The target is an HTH arsR-type domain-containing protein.

Target sequence: MDMNYNKYDEDAEMLKALAHPVRLCIVNGLLGKGTCNVSFMQNCLGMPQSTVSQHLQKLRVAGIVKGERTGTEITYSVCNPKVEKILEILNT

Starting antibody Fv, numbered sequentially along each chain: VH: EVQLVQSGAEVKKPGASVKVSCKASGYSITYHNLHWVRQAPGQGLEWIGYINLYYSYTTYRRKFQGRVTMTADTSTSTVYMELSSLRSEDTAVYYCARMINHFIPGSDDYWGQGTLVTVSS VL: DVQVTQSPSSLSASVGDRVTITCRSSQSVVYYNGIYLLSWYLHKPGKAPQLLIYEASTRASGVPDRFSGSGSGTDFTLTISSLQPEDFATYYCQQLQDNTITFGQGTKVEIK

Predicted starting complex, target first:
């Protein structure tokens, strides 16, 4: 019996990265704002910059968000269409 | 509905400590920052600091650093603010507040009723 | 530390007057994509502070249309287009910066 569950690796890693209250909050906020930088998120969430950056890194490695440099700052946005649909379902 | 209910008025002598409580209902204190703000008679609003329970993280305004401690008891949904080495200028009404989160649509502001702390010789 | 200065410190006005209060910060207010982390509060003796305006110009829930906010950078304005009896209070601007909150010194609006 052979099951090709390797085809689910990418989706499983994405779901693991979403399975955290703060990361769900960040993703939902980014979807609502379109884009955002770390300084703005840090102030709104009331946590250290290093904590926000750690969560963004986990989301970025899992292919959920991307960072783009604009001048001296990095702006983040959600770059995974499946994640947008998942958050729509969670918000019903 | 979200409610913040504070402990009753306190009278203290200089050099003592006071511990004001803020009991939350209608939400989990683990997932929201709680701020403390005071107003001395004839003075403006003064922010003291906040506690983040999820990460066990506190931030205090510099002038209160070393004299203020914020703690919580999740089993009773209660946040505490303790101010030590009290002086007459610490006489104020103390408020707890869950302030709007600008990152979350539909977020709102919630304030306790205030607690009068009087420091007199 | 951020310093926030309001002007005027107090004013006397009549019902129906237009009232303008300004707020100036020693540092540029945190900003992203049209949103400033600057708020306005109303405070009456014996009551908790009440949020009026957040993000410089957005009215909080239940706040009447006569309240409006504007500004950019370091300079912000609260306007009450037609003062009502319930609007006699002290008004504060509030800046969120570096995970800390700073209130302005307040502007007391008194009946003339």

All structures and outcomes here are computed predictions, not measurements.

Does heavy-chain Y31I + H102F raise, lower or preserve predicted binding? It preserves it, so the starting design remains the reference. In CDR-H1, Ile31 only grazes target Pro21, where tyrosine rested. In CDR-H3, Phe102 trades a backbone hydrogen bond to target Lys33 for packing against Lys33, Phe40 and Cys44. Gains and losses may cancel, but the trial cannot separate the swaps.

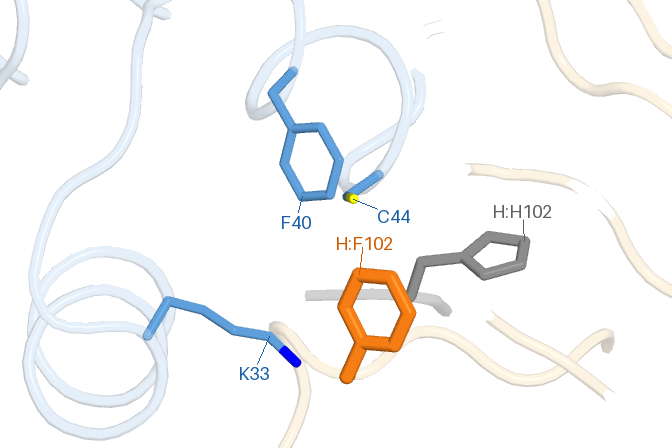
Heavy-chain H102F, with the old side chain gray, the new one orange, and target Lys33, Phe40 and Cys44 blue. Dashes in these pictures mark polar contacts in a single prediction; a bond that most other predictions lack is treated as absent in the text.

Up, down or flat: where does light-chain V30F + Y32H send predicted binding? Up, and this CDR-L1 pair joins the reference. Phe30 covers target Ser39 as well as Phe40. His32 gives up tyrosine's contacts with target Thr35 and Thr75, but hydrogen-bonds to both the backbone and side chain of Asn37. Broader packing and added polar pairing could each help, so neither swap takes sole credit.

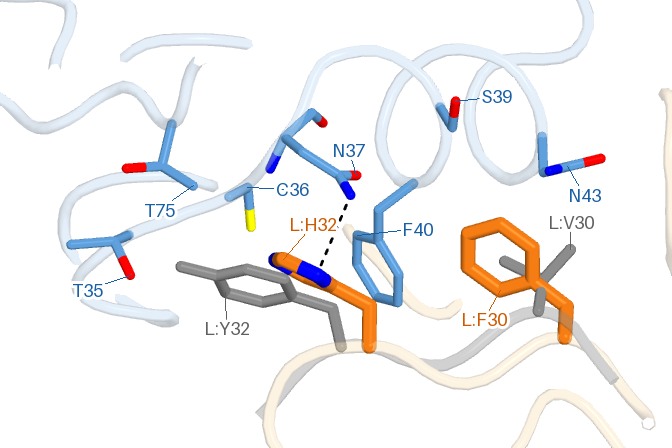
Light-chain V30F + Y32H beside target Thr35, Asn37, Ser39 and Phe40.

Suppose light-chain L37H is introduced: what happens to binding? It is predicted to weaken, so leucine stays. His37, in CDR-L1, keeps contact with target Phe40 and adds Asn43, but light-chain His32 loses its hydrogen bonds to target Asn37 and its packing on Phe40. A polar ring here may unsettle the rest of the loop.

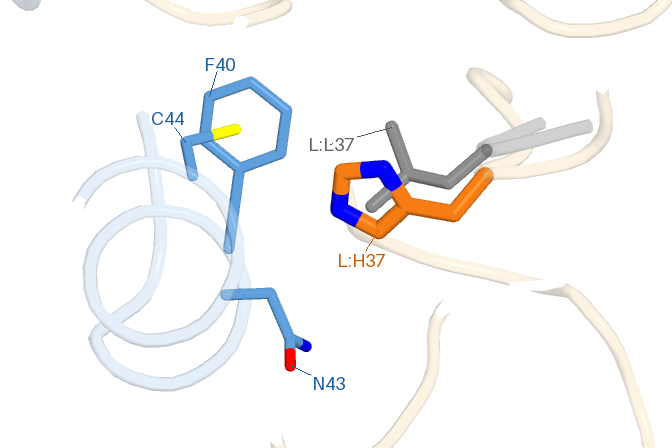
Light-chain L37H with target Phe40, Asn43 and Cys44.

In which direction does light-chain L37Y shift predicted affinity? Downward, and the reference stands. Tyr37 adds a hydrogen bond to target Lys33, yet heavy-chain Tyr50 and Tyr54 lose theirs to target Gly46 and His20. Both trials at this position suggest that aliphatic leucine fits beside target Phe40 better than a polar aromatic ring.

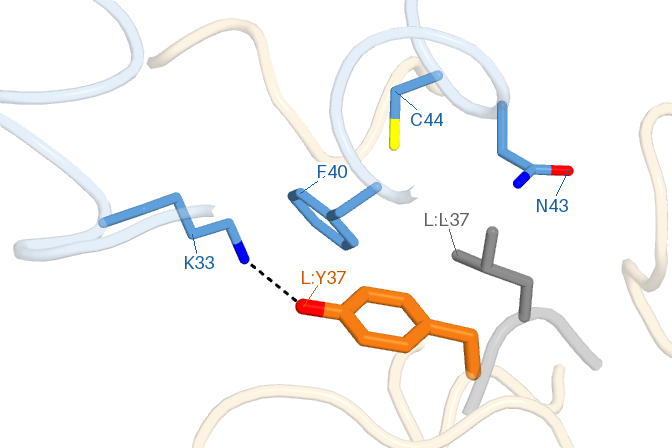
Light-chain L37Y near target Lys33 and Phe40.

Assuming heavy-chain I104A + light-chain E55N is built, is it expected to outbind the reference? Probably not; it falls short and is set aside. Ala104 in CDR-H3 scarcely reaches target Cys25, which isoleucine covered, and Asn55 in CDR-L2 loses glutamate's faint contact with target Lys33. Lost hydrophobic surface, lost charge attraction or both could be responsible.

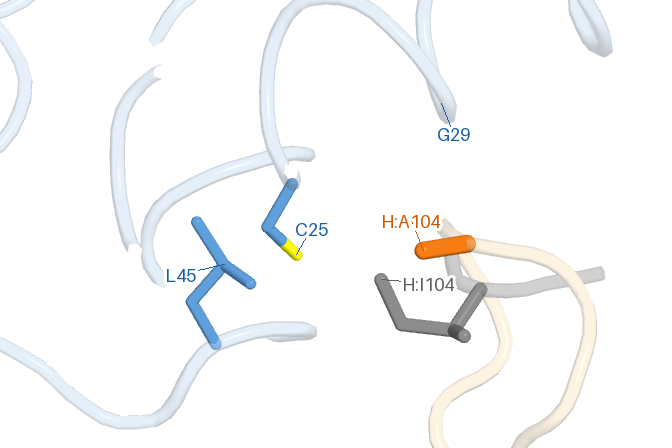
Heavy-chain I104A with target Cys25, Gly29 and Leu45.

Is light-chain F30Y worth synthesizing for tighter binding? No, it is predicted to bind worse, and Phe30 stays. The ring still lies against target Ser39 and Phe40, and Tyr30 now hydrogen-bonds to target Asn37. However, light-chain His32 loses its own bonds to that asparagine and turns to the backbone of target Thr35. The added hydroxyl seems to compete for a partner already well served.

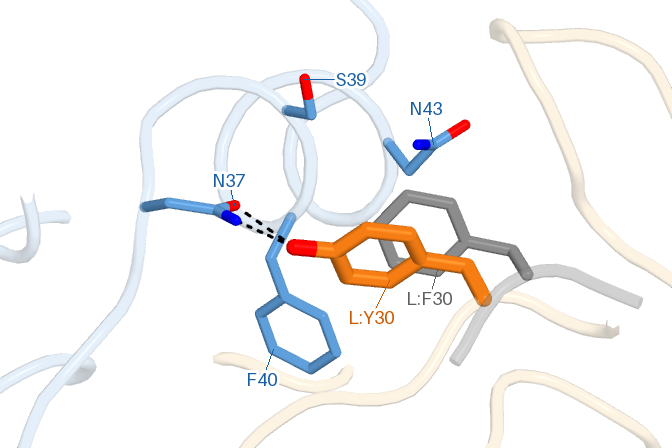
Light-chain F30Y beside target Asn37, Ser39 and Phe40.

Does heavy-chain F103Y raise, lower or preserve modelled binding? It preserves it, leaving the reference unchanged. This CDR-H3 ring sits in a largely hydrophobic pocket that includes target Ile26, Phe40, Met41 and Leu45. Tyrosine adds hydrogen bonds to the backbone of target Ile26 and Leu30, which may at best repay the cost of burying its hydroxyl.

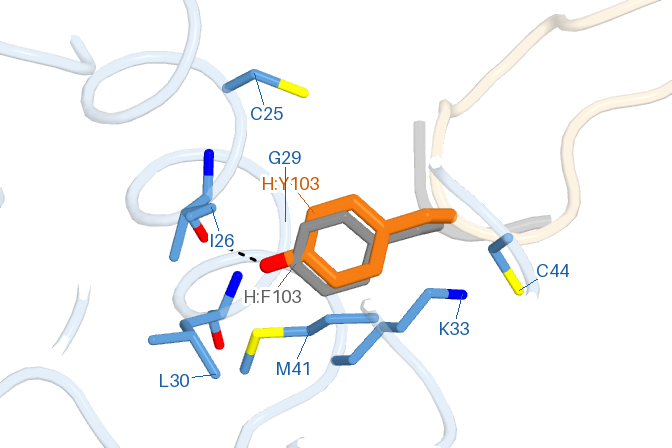
Heavy-chain F103Y among target Ile26, Leu30, Met41 and Cys44.

Up, down or flat: how does heavy-chain I100Y affect computed binding? Up, and the swap is carried forward. Neither residue at this CDR-H3 position keeps a steady hold on the target. Elsewhere, heavy-chain Pro105 settles against target Asn28 and Gly29, and heavy-chain Tyr57 against target Gly46. The larger side chain may act indirectly by shaping the loops.

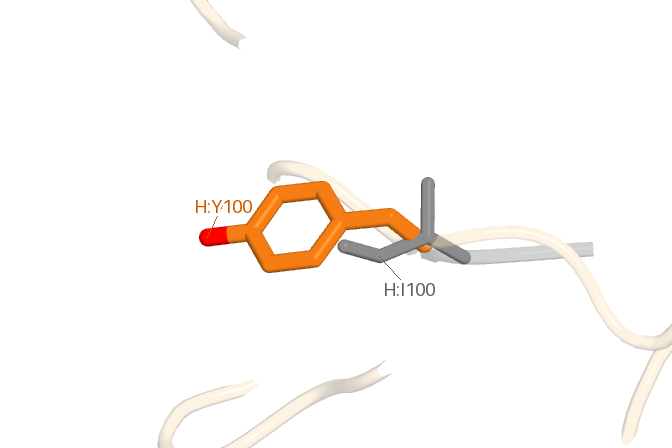
Heavy-chain I100Y, with no target residue close enough to draw.

Suppose heavy-chain F103Y is introduced with Tyr100 now in place: what happens to binding? It is expected to weaken, so Phe103 stays. Tyrosine makes the same backbone hydrogen bonds as before, but heavy-chain Pro105 loses its contacts with target Asn28 and Gly29. The hydroxyl helps in neither background, and may be harder to accommodate in this version of the loop.

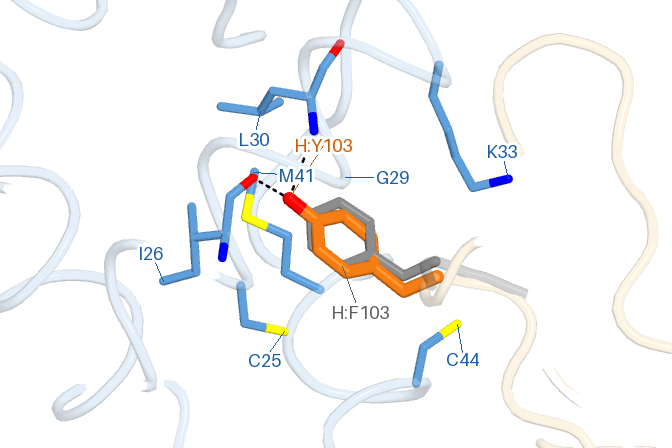
Heavy-chain F103Y with target Ile26, Gly29, Leu30 and Met41.

Which way does heavy-chain L34M move predicted affinity? Upward, and Met34 enters the reference. This CDR-H1 position has no lasting target contact before or after. Heavy-chain Tyr54 loses its hydrogen bond to target His20, and heavy-chain Tyr57 its packing on target Gly46, so the contacts do not explain the gain.

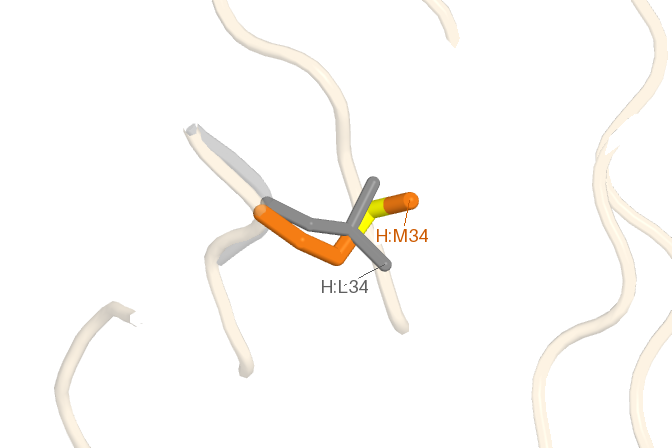
Heavy-chain L34M, with no target residue near enough to show.

If light-chain D98Y is built, does it beat the reference in predicted binding? Probably not; they are even, and Asp98 stays. This CDR-L3 residue hydrogen-bonds to target Asn43 through its own backbone, which tyrosine can do just as aspartate does.

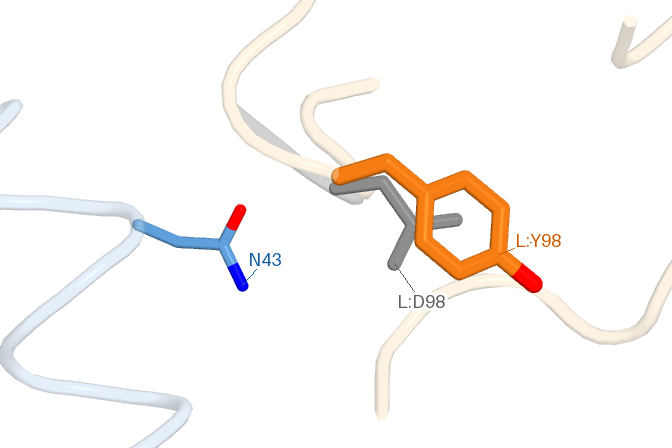
Light-chain D98Y next to target Asn43.

Is light-chain I35A worth making if the goal is tighter binding? Probably not; predicted binding looks unchanged, and the reference holds. Alanine gives up isoleucine's packing against target Lys33 and only brushes Phe40, suggesting that these CDR-L1 contacts contribute little.

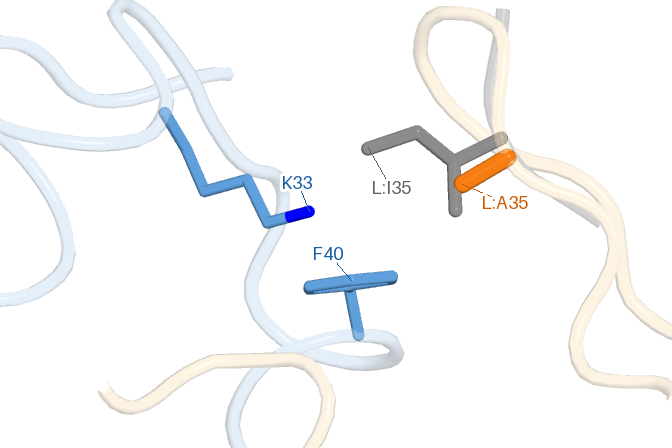
Light-chain I35A with target Lys33 and Phe40.

Does heavy-chain Y54W + light-chain N33T raise, lower or preserve expected binding? It lowers it, and neither swap is kept. Trp54 in CDR-H2 adds target Pro21 to its contacts with His20 and Val22, while Thr33 in CDR-L1 loses asparagine's hydrogen bond to target Thr35. The missing bond or the bulkier ring could account for the drop.

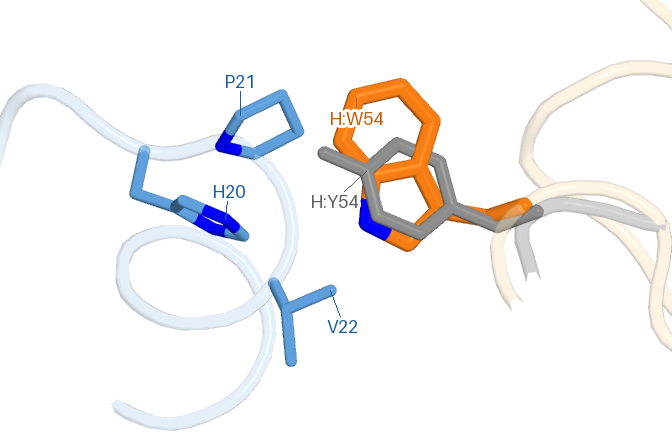
Heavy-chain Y54W beside target His20, Pro21 and Val22.

Up, down or flat: what does heavy-chain P105Q do to predicted binding? Flat, so proline stays. It rests against target Asn28 and Gly29, whereas glutamine only skims Asn28 and Gly32. This CDR-H3 packing appears dispensable, which cautions against using it alone to explain the heavy-chain I100Y and F103Y results.

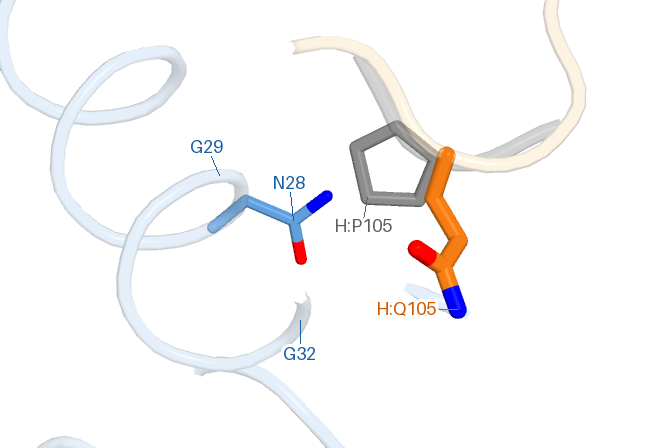
Heavy-chain P105Q near target Asn28, Gly29 and Gly32.

Suppose light-chain N99S is introduced: what becomes of binding? Little change is predicted, and the reference is retained. Ser99 in CDR-L3 keeps the backbone hydrogen bond to target Asn43 and adds a bond to the backbone of target Gln42. Such a bond may merely replace one made with water.

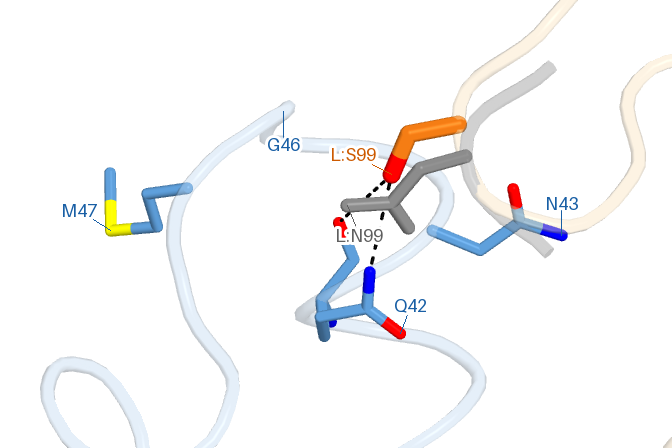
Light-chain N99S with target Gln42 and Asn43.

In which direction does heavy-chain H102G shift modelled affinity? Sharply downward, so His102 stays. Glycine keeps the backbone hydrogen bond to target Lys33 but loses the packing against target Cys44, and new contacts elsewhere do not compensate. Since phenylalanine is tolerated here alongside heavy-chain Y31I, a ring may fill space and steady CDR-H3 where glycine leaves it too flexible.

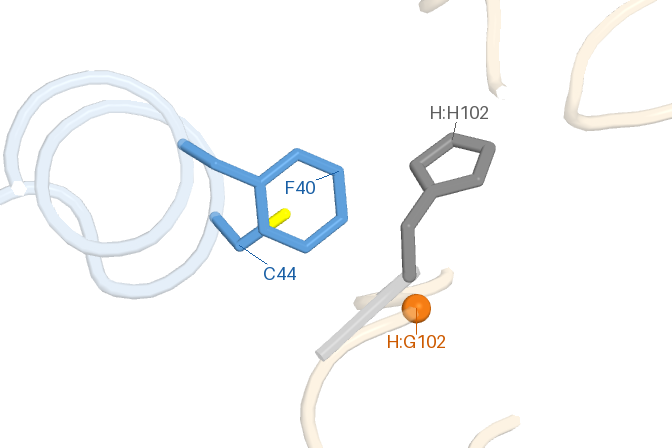
Heavy-chain H102G beside target Phe40 and Cys44.

The best design overall carries light-chain V30F + Y32H and heavy-chain L34M + I100Y. It is predicted to bind far better than the start, with a confidently modelled interface.

Its sequence: VH: EVQLVQSGAEVKKPGASVKVSCKASGYSITYHNMHWVRQAPGQGLEWIGYINLYYSYTTYRRKFQGRVTMTADTSTSTVYMELSSLRSEDTAVYYCARMYNHFIPGSDDYWGQGTLVTVSS VL: DVQVTQSPSSLSASVGDRVTITCRSSQSVFYHNGIYLLSWYLHKPGKAPQLLIYEASTRASGVPDRFSGSGSGTDFTLTISSLQPEDFATYYCQQLQDNTITFGQGTKVEIK

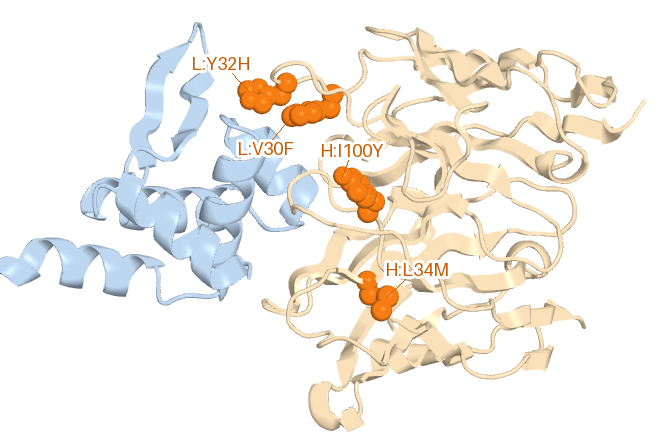
The whole final complex, with the target pale blue, the binder pale orange, and side chains that differ from the start as orange spheres.

Against this target, the predictions favor an aromatic core: heavy-chain Phe103 in the pocket around target Ile26, Met41 and Leu45, and a ring at heavy-chain position 102 against target Cys44. Around target Phe40 and Asn37, they favor light-chain Phe30 paired with hydrogen-bonding His32, and aliphatic Leu37 nearby. The heavy-chain CDR-H2 tyrosines extend the interface over target Val22 and Gly46 to Pro48, while heavy-chain Met34 and Tyr100 appear to help without steady contact. Light-chain positions 35, 98 and 99 and heavy-chain position 105 tolerate the swaps tried.

The predictions disfavor glycine at heavy-chain position 102 above all, as well as polar rings at light-chain position 37 and the combinations heavy-chain I104A + light-chain E55N and heavy-chain Y54W + light-chain N33T. They also favor leaving light-chain Phe30 and heavy-chain Phe103 without a hydroxyl, even though it would form new hydrogen bonds.